# Design review: a minibinder against a HAD hydrolase-like protein

The target was a HAD hydrolase-like protein from Bacillaceae, possibly a single domain of it.

Target sequence: MKAAMIFDLDGTLFQTHRILEGALHDAFEYLKDEGIWTGEVPVFSYREIMAGSFASMWAHLLPDDKVIQNKVNERFQAKLLQNALNGKGDLFSHAEELLSYLADRGSLIIVISNGSTHYIQTIVEHYSLDRWISSIYSLQDMETNNKGDAIRRVKEDHDLTHGVVIGDSIQDFQGAEENHFLSFGCAFGFSEEQELLEADIVVEDLMGIKTYLEKVK

Starting binder, 69 residues: MKTPEELIEMFRKRFSPDPELSERIAEKAEEELKKSGGEEGAYYRIKLTPLRLVADVLFPEEQRRKENQ

Predicted starting complex, target first:
Amino acid sequence: MKAAMIFDLDGTLFQTHRILEGALHDAFEYLKDEGIWTGEVPVFSYREIMAGSFASMWAHLLPDDKVIQNKVNERFQAKLLQNALNGKGDLFSHAEELLSYLADRGSLIIVISNGSTHYIQTIVEHYSLDRWISSIYSLQDMETNNKGDAIRRVKEDHDLTHGVVIGDSIQDFQGAEENHFLSFGCAFGFSEEQELLEADIVVEDLMGIKTYLEKVK
Amino acid sequence: MKTPEELIEMFRKRFSPDPELSERIAEKAEEELKKSGGEEGAYYRIKLTPLRLVADVLFPEEQRRKENQ
Repeated sequence: MKAAMIFDLDGTLFQTHRILEGALHDAFEYLKDEGIWTGEVPVFSYREIMAGSFASMWAHLLPDDKVIQNKVNERFQAKLLQNALNGKGDLFSHAEELLSYLADRGSLIIVISNGSTHYIQTIVEHYSLDRWISSIYSLQDMETNNKGDAIRRVKEDHDLTHGVVIGDSIQDFQGAEENHFLSFGCAFGFSEEQELLEADIVVEDLMGIKTYLEKVK
Repeated sequence: MKTPEELIEMFRKRFSPDPELSERIAEKAEEELKKSGGEEGAYYRIKLTPLRLVADVLFPEEQRRKENQ
């Protein structure tokens, strides 16, 4: 029997909202300068933005012009990375302590994210999480928006019989269920309360995961 | 909110691709229910039964030590 701990990045390990707002503002200023956007910058909920891909957000908001959609998306993603590298982001509390605890005990640690491989690697390397993370999986590189597909690929690649998915959105919890895995729901992330009802176990911080694992010993 | 019996049935369905594991989880959860006499605190312990069994697989060195004793 073989198992893994499978983490989402954004809203679970990394406080993506800290880098998001400035990048959105910059993107809409660019669109205004290009004469494509008029009026005020829209008010976004973080959850709405993170529920899909950034590319689909631009396609929804902007004229059907893929050149402009791609340009603003590239600018936006570059600005996100710049903000992260300039120290405007942060990990959630206890992220390093939890990952170290799991790795010291021989657990296989996987990260799955909606972001590009480059985005995921940039964040992981910036915080030196590669010390503990065995593999990363990008839904963009897999050309899917279904977390269940990514979790299934992890299950196949590593010959997993069991797994625990840690995330902050209903996609994480449903993806776990599809693969017959357990889920932890992160109440400190960006989920609404109704979404957390789909998780098997809800935690108030990442240390809660360690606490539950110690309790069941 | 599920009853303890509904929770046990949900576990059987969730882990059905591994029938031995599914039955072990259900049996352990039913044992917890019987011991408690249906107490509300037992619901929490029953809910954690799948994690308890998966945790043995997550930490293979600790599992090997248990088997060698």

The site combined a hydrophobic patch, including target Leu182, Phe184, Ile201, Tyr212, Leu213 and Val216, with polar neighbours such as target His162, Glu177, His180 and Asp200. The binder met it mainly through its first and third helices. All structures and binding effects described here, however plausible, were computed rather than measured.

## 1. Ala55 to Tyr

Ala55 to Tyr, in the binder's third helix, made predicted binding stronger. Alanine had only grazed target Leu213 and Val216, whereas tyrosine lay against target Leu213 and Lys217. The ring probably covered surface that a methyl group could not reach. Binder Asp18 also gained a hydrogen bond to target His162. The substitution was carried forward.

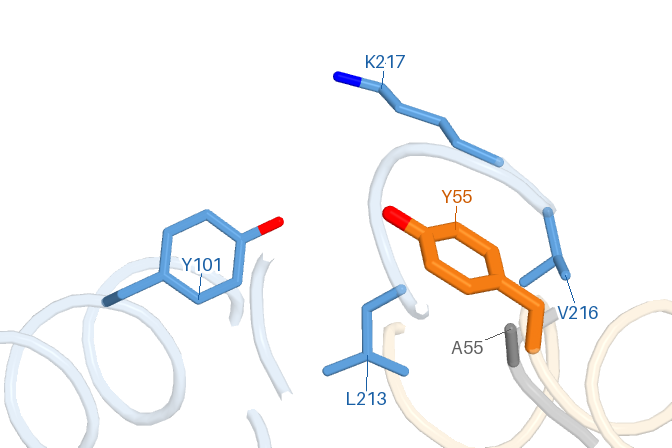
Ala55 to Tyr, with the old side chain gray, the new one orange, and target Tyr101, Leu213, Val216 and Lys217 blue. In every panel, a dashed line is a polar contact in that particular model; the description keeps to bonds found in a majority of the models.

## 2. Leu51 to Ile

In the Leu51 to Ile variant, predicted recognition of the target was far poorer. From the third helix, leucine had spanned the hydrophobic patch. Isoleucine kept target Leu182, Phe184 and Tyr212 but lost Ile201, Leu213 and Val216. As the two are isomers, shape was the likely cause: isoleucine branches closer to the backbone. Leucine stayed.

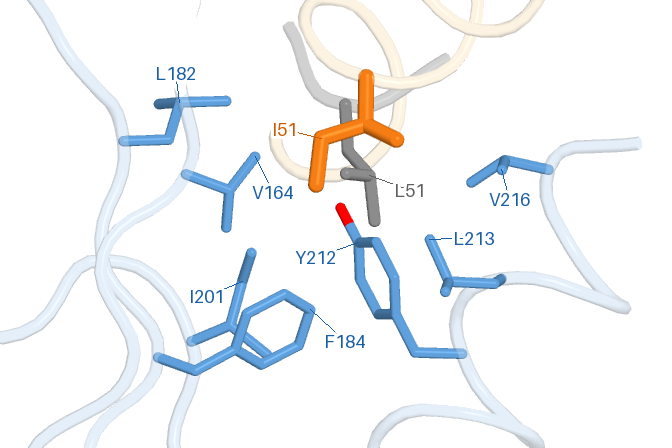
Leu51 to Ile among target Leu182, Phe184, Ile201, Tyr212, Leu213 and Val216.

## 3. Arg14 to Gln

The change was Arg14 to Gln, in the first helix, and the modelled hold on the target was much looser. Arginine had rested against target Glu177 and His180, made backbone-mediated hydrogen bonds with His180 and Phe181, and formed a salt bridge with Asp200. Glutamine, shorter and neutral, managed only a hydrogen bond to target Asp200. Losing that network probably explained the drop, and arginine was retained.

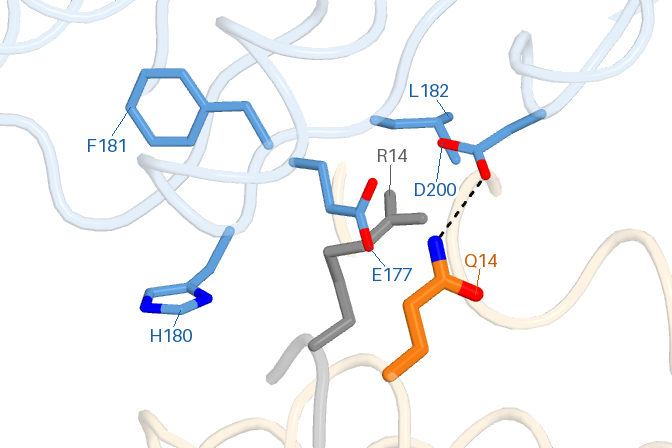
Arg14 to Gln beside target Glu177, His180, Phe181 and Asp200.

## 4. Phe15 to Ala

Phe15 to Ala made computed binding far weaker. This first-helix ring had leaned on target Leu182, while alanine merely brushed target His180. Binder Arg14 also lost its contacts with target Glu177 and His180, suggesting that the ring helped position its neighbour. The variant was dropped.

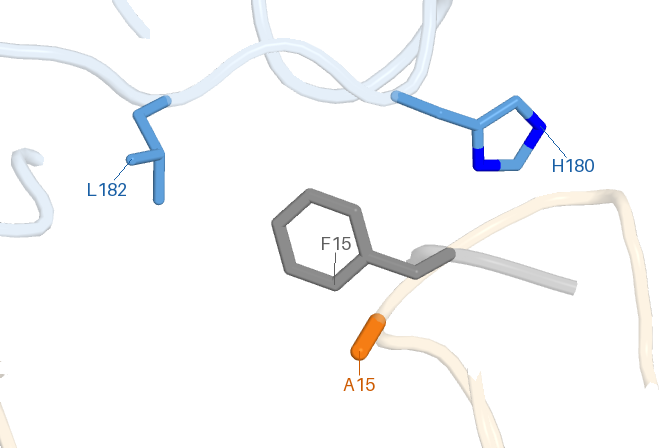
Phe15 to Ala near target His180 and Leu182.

## 5. Val54 to Ala

With Val54 to Ala, recognition was predicted to be poorer. Valine, on the third helix, had sat against target His162, but alanine scarcely reached it or target Val164. Binder Phe15 also left target Leu182, so the smaller side chain may have unsettled nearby packing. Valine stayed.

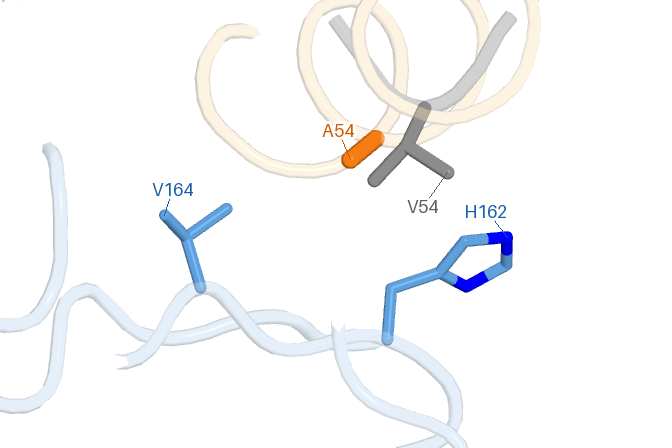
Val54 to Ala near target His162 and Val164.

## 6. Val57 to Phe

Changing Val57 to Phe tightened the binder's predicted hold. Late in the third helix, valine had touched target Met1, Lys2 and Ala3. Phenylalanine kept target Met1 and traded the others for His162, which binder Val54 no longer contacted. A broad ring plausibly bridged the methionine and histidine better. This substitution joined Tyr55 in the best design so far.

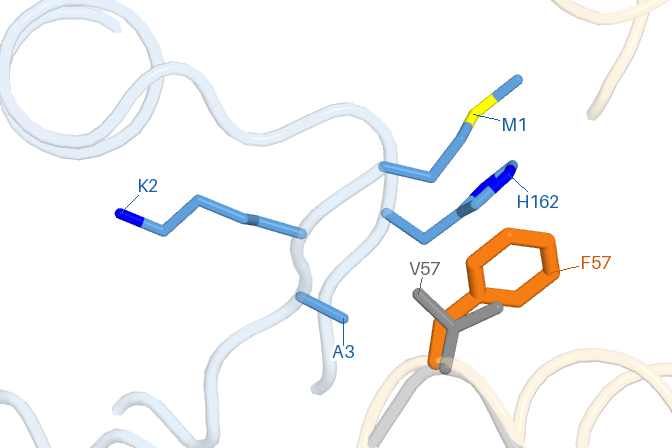
Val57 to Phe with target Met1, Lys2, Ala3 and His162.

## 7. Leu21 to Ser

Leu21 to Ser, in the second helix, weakened modelled binding. Leucine had rested on target His162, which the small, polar serine hardly reached. Binder Asp18 lost its hydrogen bond to that histidine, and binder Phe15 shifted from target Leu182 to His180, so some of the cost may have been indirect. Leucine was kept.

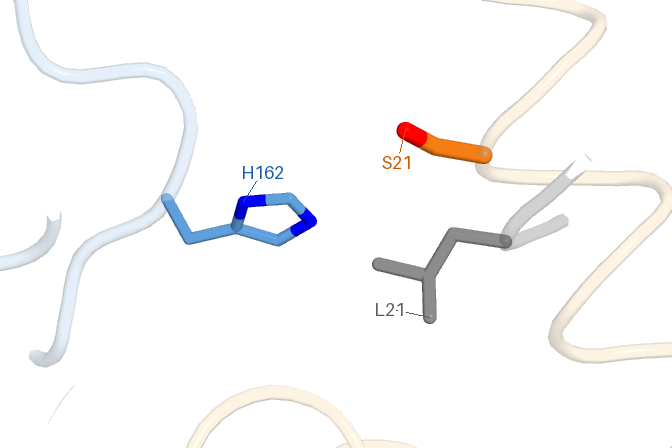
Leu21 to Ser beside target His162.

## 8. Glu30 to Lys

In the Glu30 to Lys variant, predicted recognition was intact. Neither side chain at this second-helix position had lasting contact with the target, which probably explained why reversing the charge mattered so little. The substitution was not adopted.

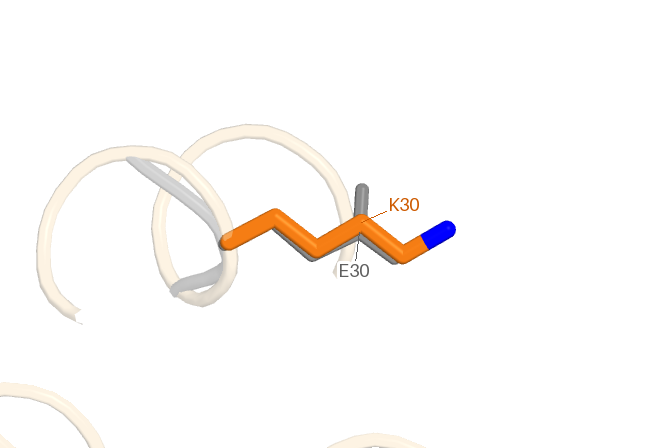
Glu30 to Lys, with no target residue close enough to be drawn.

## 9. Arg14 to Thr

The substitution was Arg14 to Thr, and the computed hold was far looser. Threonine preserved the packing and backbone hydrogen bond with target His180 but lost target Glu177, Phe181 and Asp200. It appeared too short to span them and had no charge for the salt bridge. Arginine remained.

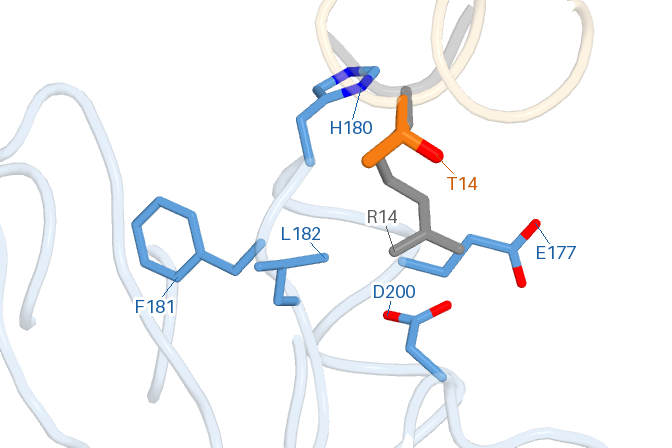
Arg14 to Thr with target Glu177, His180, Phe181 and Asp200.

## 10. Leu51 to Phe

Leu51 to Phe made predicted binding weaker. The ring covered most of the same patch, losing target Leu213 and reaching target Asp200, while binder Leu48 came off target Ile201. A rigid, flat side chain probably matched this surface less well than leucine, which was retained.

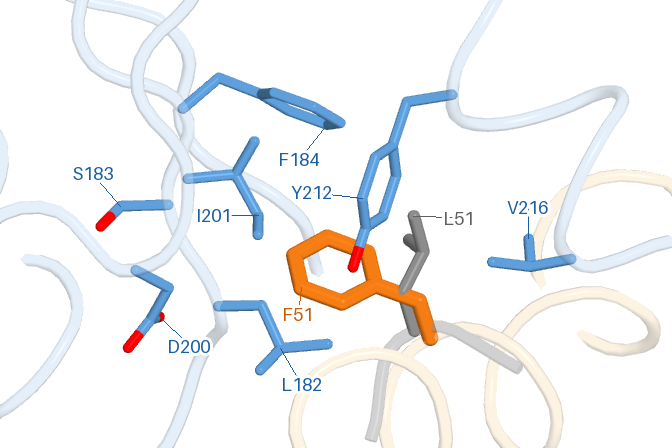
Leu51 to Phe among target Leu182, Phe184, Asp200, Ile201, Tyr212 and Val216.

## 11. Leu48 to Val

With Leu48 to Val, modelled recognition was essentially unchanged. This third-helix position kept target Tyr212 and exchanged target Ile201 for Val216. One hydrophobic contact apparently stood in for another, and the best design so far kept its leucine.

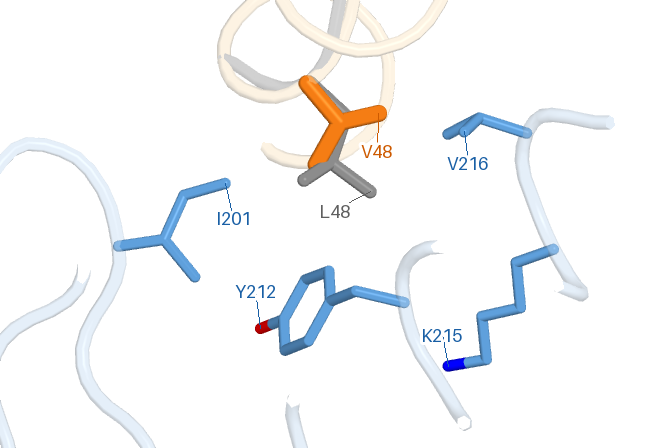
Leu48 to Val near target Ile201, Tyr212, Lys215 and Val216.

## 12. Arg52 to Phe

Changing Arg52 to Phe, in the third helix, loosened the predicted hold. Both side chains lay against target Val216, so the contacts did not explain the result. The variant was set aside.

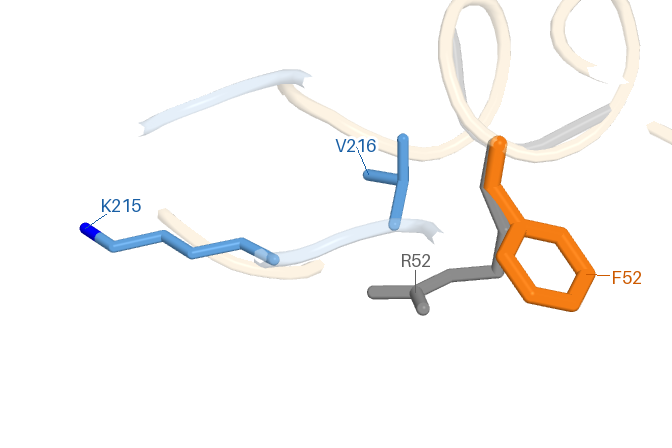
Arg52 to Phe beside target Lys215 and Val216.

## 13. Arg14 to Gln

Arg14 to Gln, now in a binder carrying Phe57, made computed binding weaker. This time glutamine preserved the hydrogen bonds with target His180 and Phe181 and formed one with Asp200. It still lacked the salt bridge and the packing against target Glu177 and His180, suggesting that hydrogen bonds alone could not replace arginine. It was not carried forward.

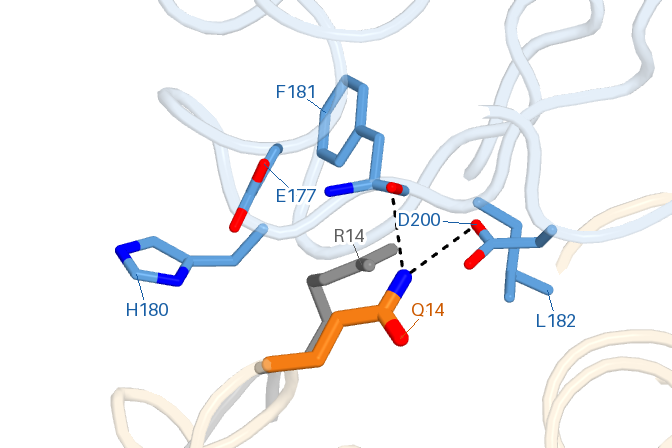
Arg14 to Gln with target Glu177, His180, Phe181, Leu182 and Asp200.

## 14. Pro50 to Val

In the Pro50 to Val variant, predicted recognition was better. Both residues touched target Leu182, and the differences lay elsewhere. Binder Phe11 gained contact with target Leu182 and Asp200, and binder Lys47 hydrogen-bonded to that aspartate's backbone. Meanwhile, binder Asp18 and Leu21 left target His162, and binder Leu48 left target Ile201.

Proline cannot donate a backbone hydrogen bond, so replacing it may have let the third helix settle differently. Valine was carried forward.

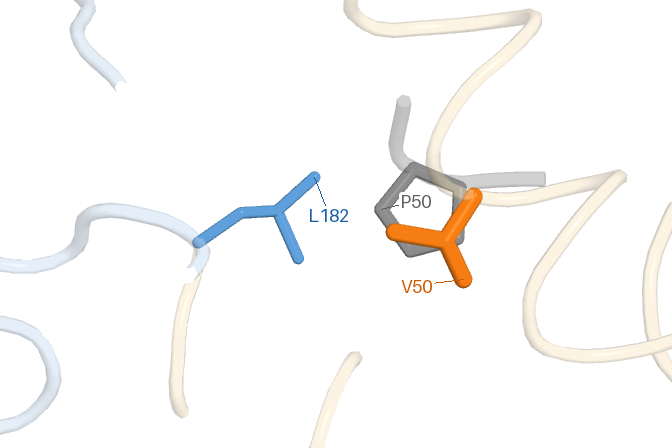
Pro50 to Val beside target Leu182.

## 15. Leu48 to Ile

The change was Leu48 to Ile, and the modelled hold was neither tighter nor looser. Isoleucine kept target Tyr212 and Val216 but lost Lys215, while binder Glu62 gained a salt bridge with target Lys217. The position again seemed tolerant of aliphatic shape. Leucine stayed.

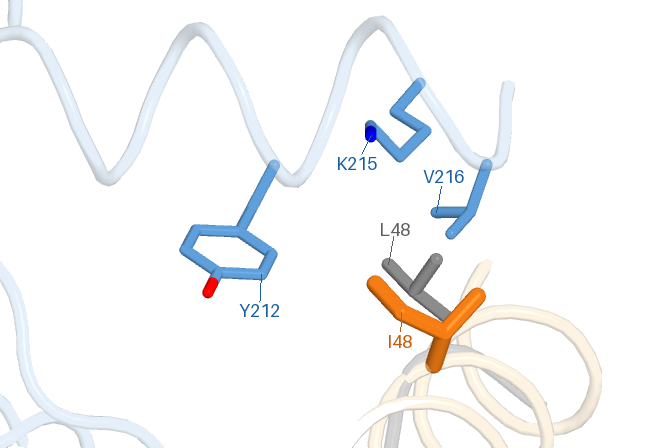
Leu48 to Ile near target Tyr212, Lys215 and Val216.

## 16. Arg14 to Met

Arg14 to Met made predicted binding far weaker. Methionine lay along target His180 and Phe181 but supplied neither the hydrogen bonds nor the salt bridge with target Asp200. Length without the charged tip appeared insufficient, and the variant was dropped.

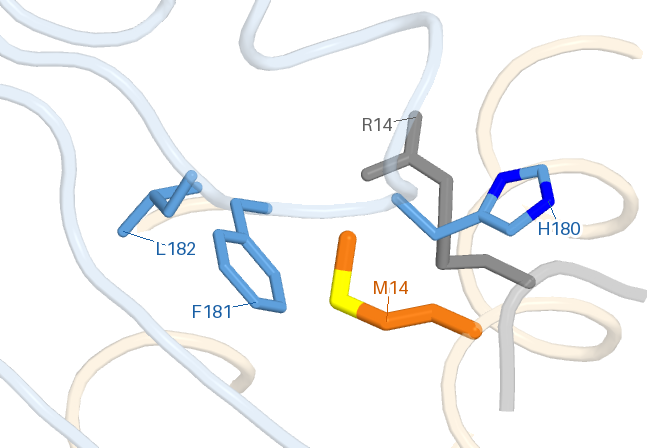
Arg14 to Met with target His180, Phe181 and Leu182, the old binder overlaid on the new pose.

## 17. Arg14 to Asp

With Arg14 to Asp, computed recognition was far poorer. Of the position's contacts, only packing against target His180 survived. A short, negative side chain probably suited the neighbourhood of target Glu177 and Asp200 badly. Binder Lys47 gained a salt bridge with target Asp200 without making up the loss. Arginine was kept.

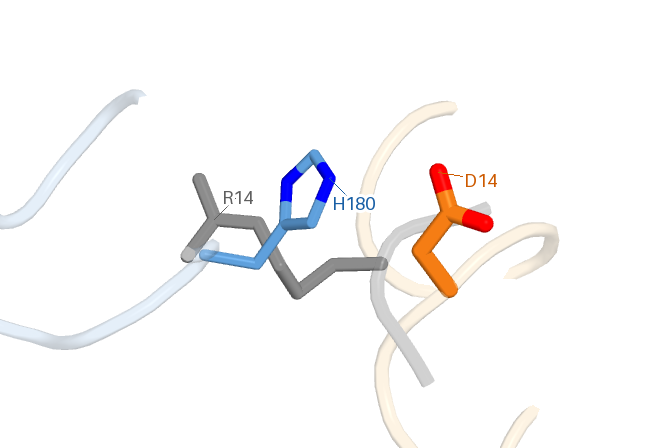
Arg14 to Asp beside target His180, the old binder overlaid on the new pose.

## 18. Phe57 to Ile

Changing Phe57 to Ile left the predicted hold about the same. Isoleucine contacted target Met1 and His162 just as the ring had, suggesting that reaching both mattered more than aromatic character. Phenylalanine stayed.

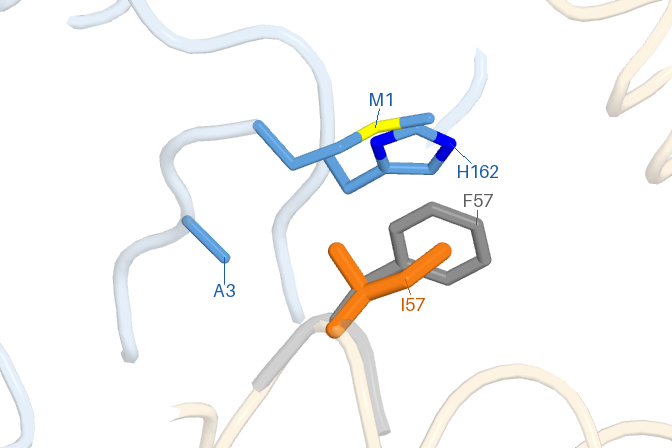
Phe57 to Ile with target Met1, Ala3 and His162.

## The final design and what the target wants

The overall best was variant 14, combining Ala55 to Tyr, Val57 to Phe and Pro50 to Val. It was predicted to bind far better than the starting design, and its interface was modelled with confidence.

Final sequence: MKTPEELIEMFRKRFSPDPELSERIAEKAEEELKKSGGEEGAYYRIKLTVLRLVYDFLFPEEQRRKENQ

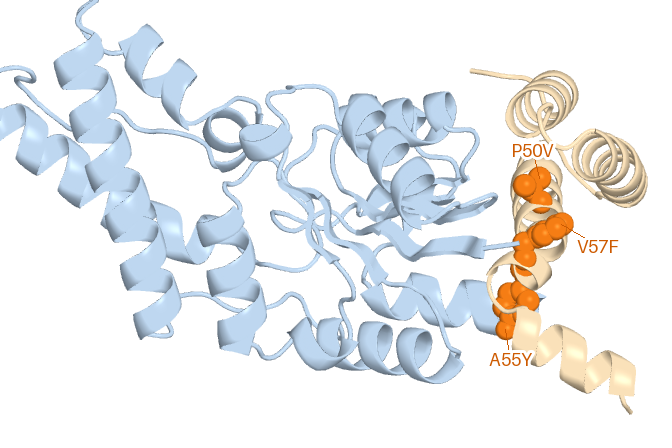
The final complex, with the target pale blue, the binder pale orange, and the substituted Val50, Tyr55 and Phe57 side chains as orange spheres.

The predictions favored two anchors. One was binder Arg14, whose length and charge engaged target Glu177, His180, Phe181 and Asp200, with binder Phe15 alongside on target Leu182. The other was binder Leu51 in the hydrophobic patch, where neither isoleucine nor phenylalanine served as well.

Around these, the predictions favored tyrosine at binder position 55 to reach the target's C-terminal end, phenylalanine or isoleucine at 57 to span target Met1 and His162, and valine over proline at 50. Binder position 48 accepted leucine, valine or isoleucine, and position 30 took either charge. The predictions argued against replacing binder Arg14 with neutral or acidic residues, shrinking Phe15, Leu21 or Val54, and exchanging Arg52 for phenylalanine.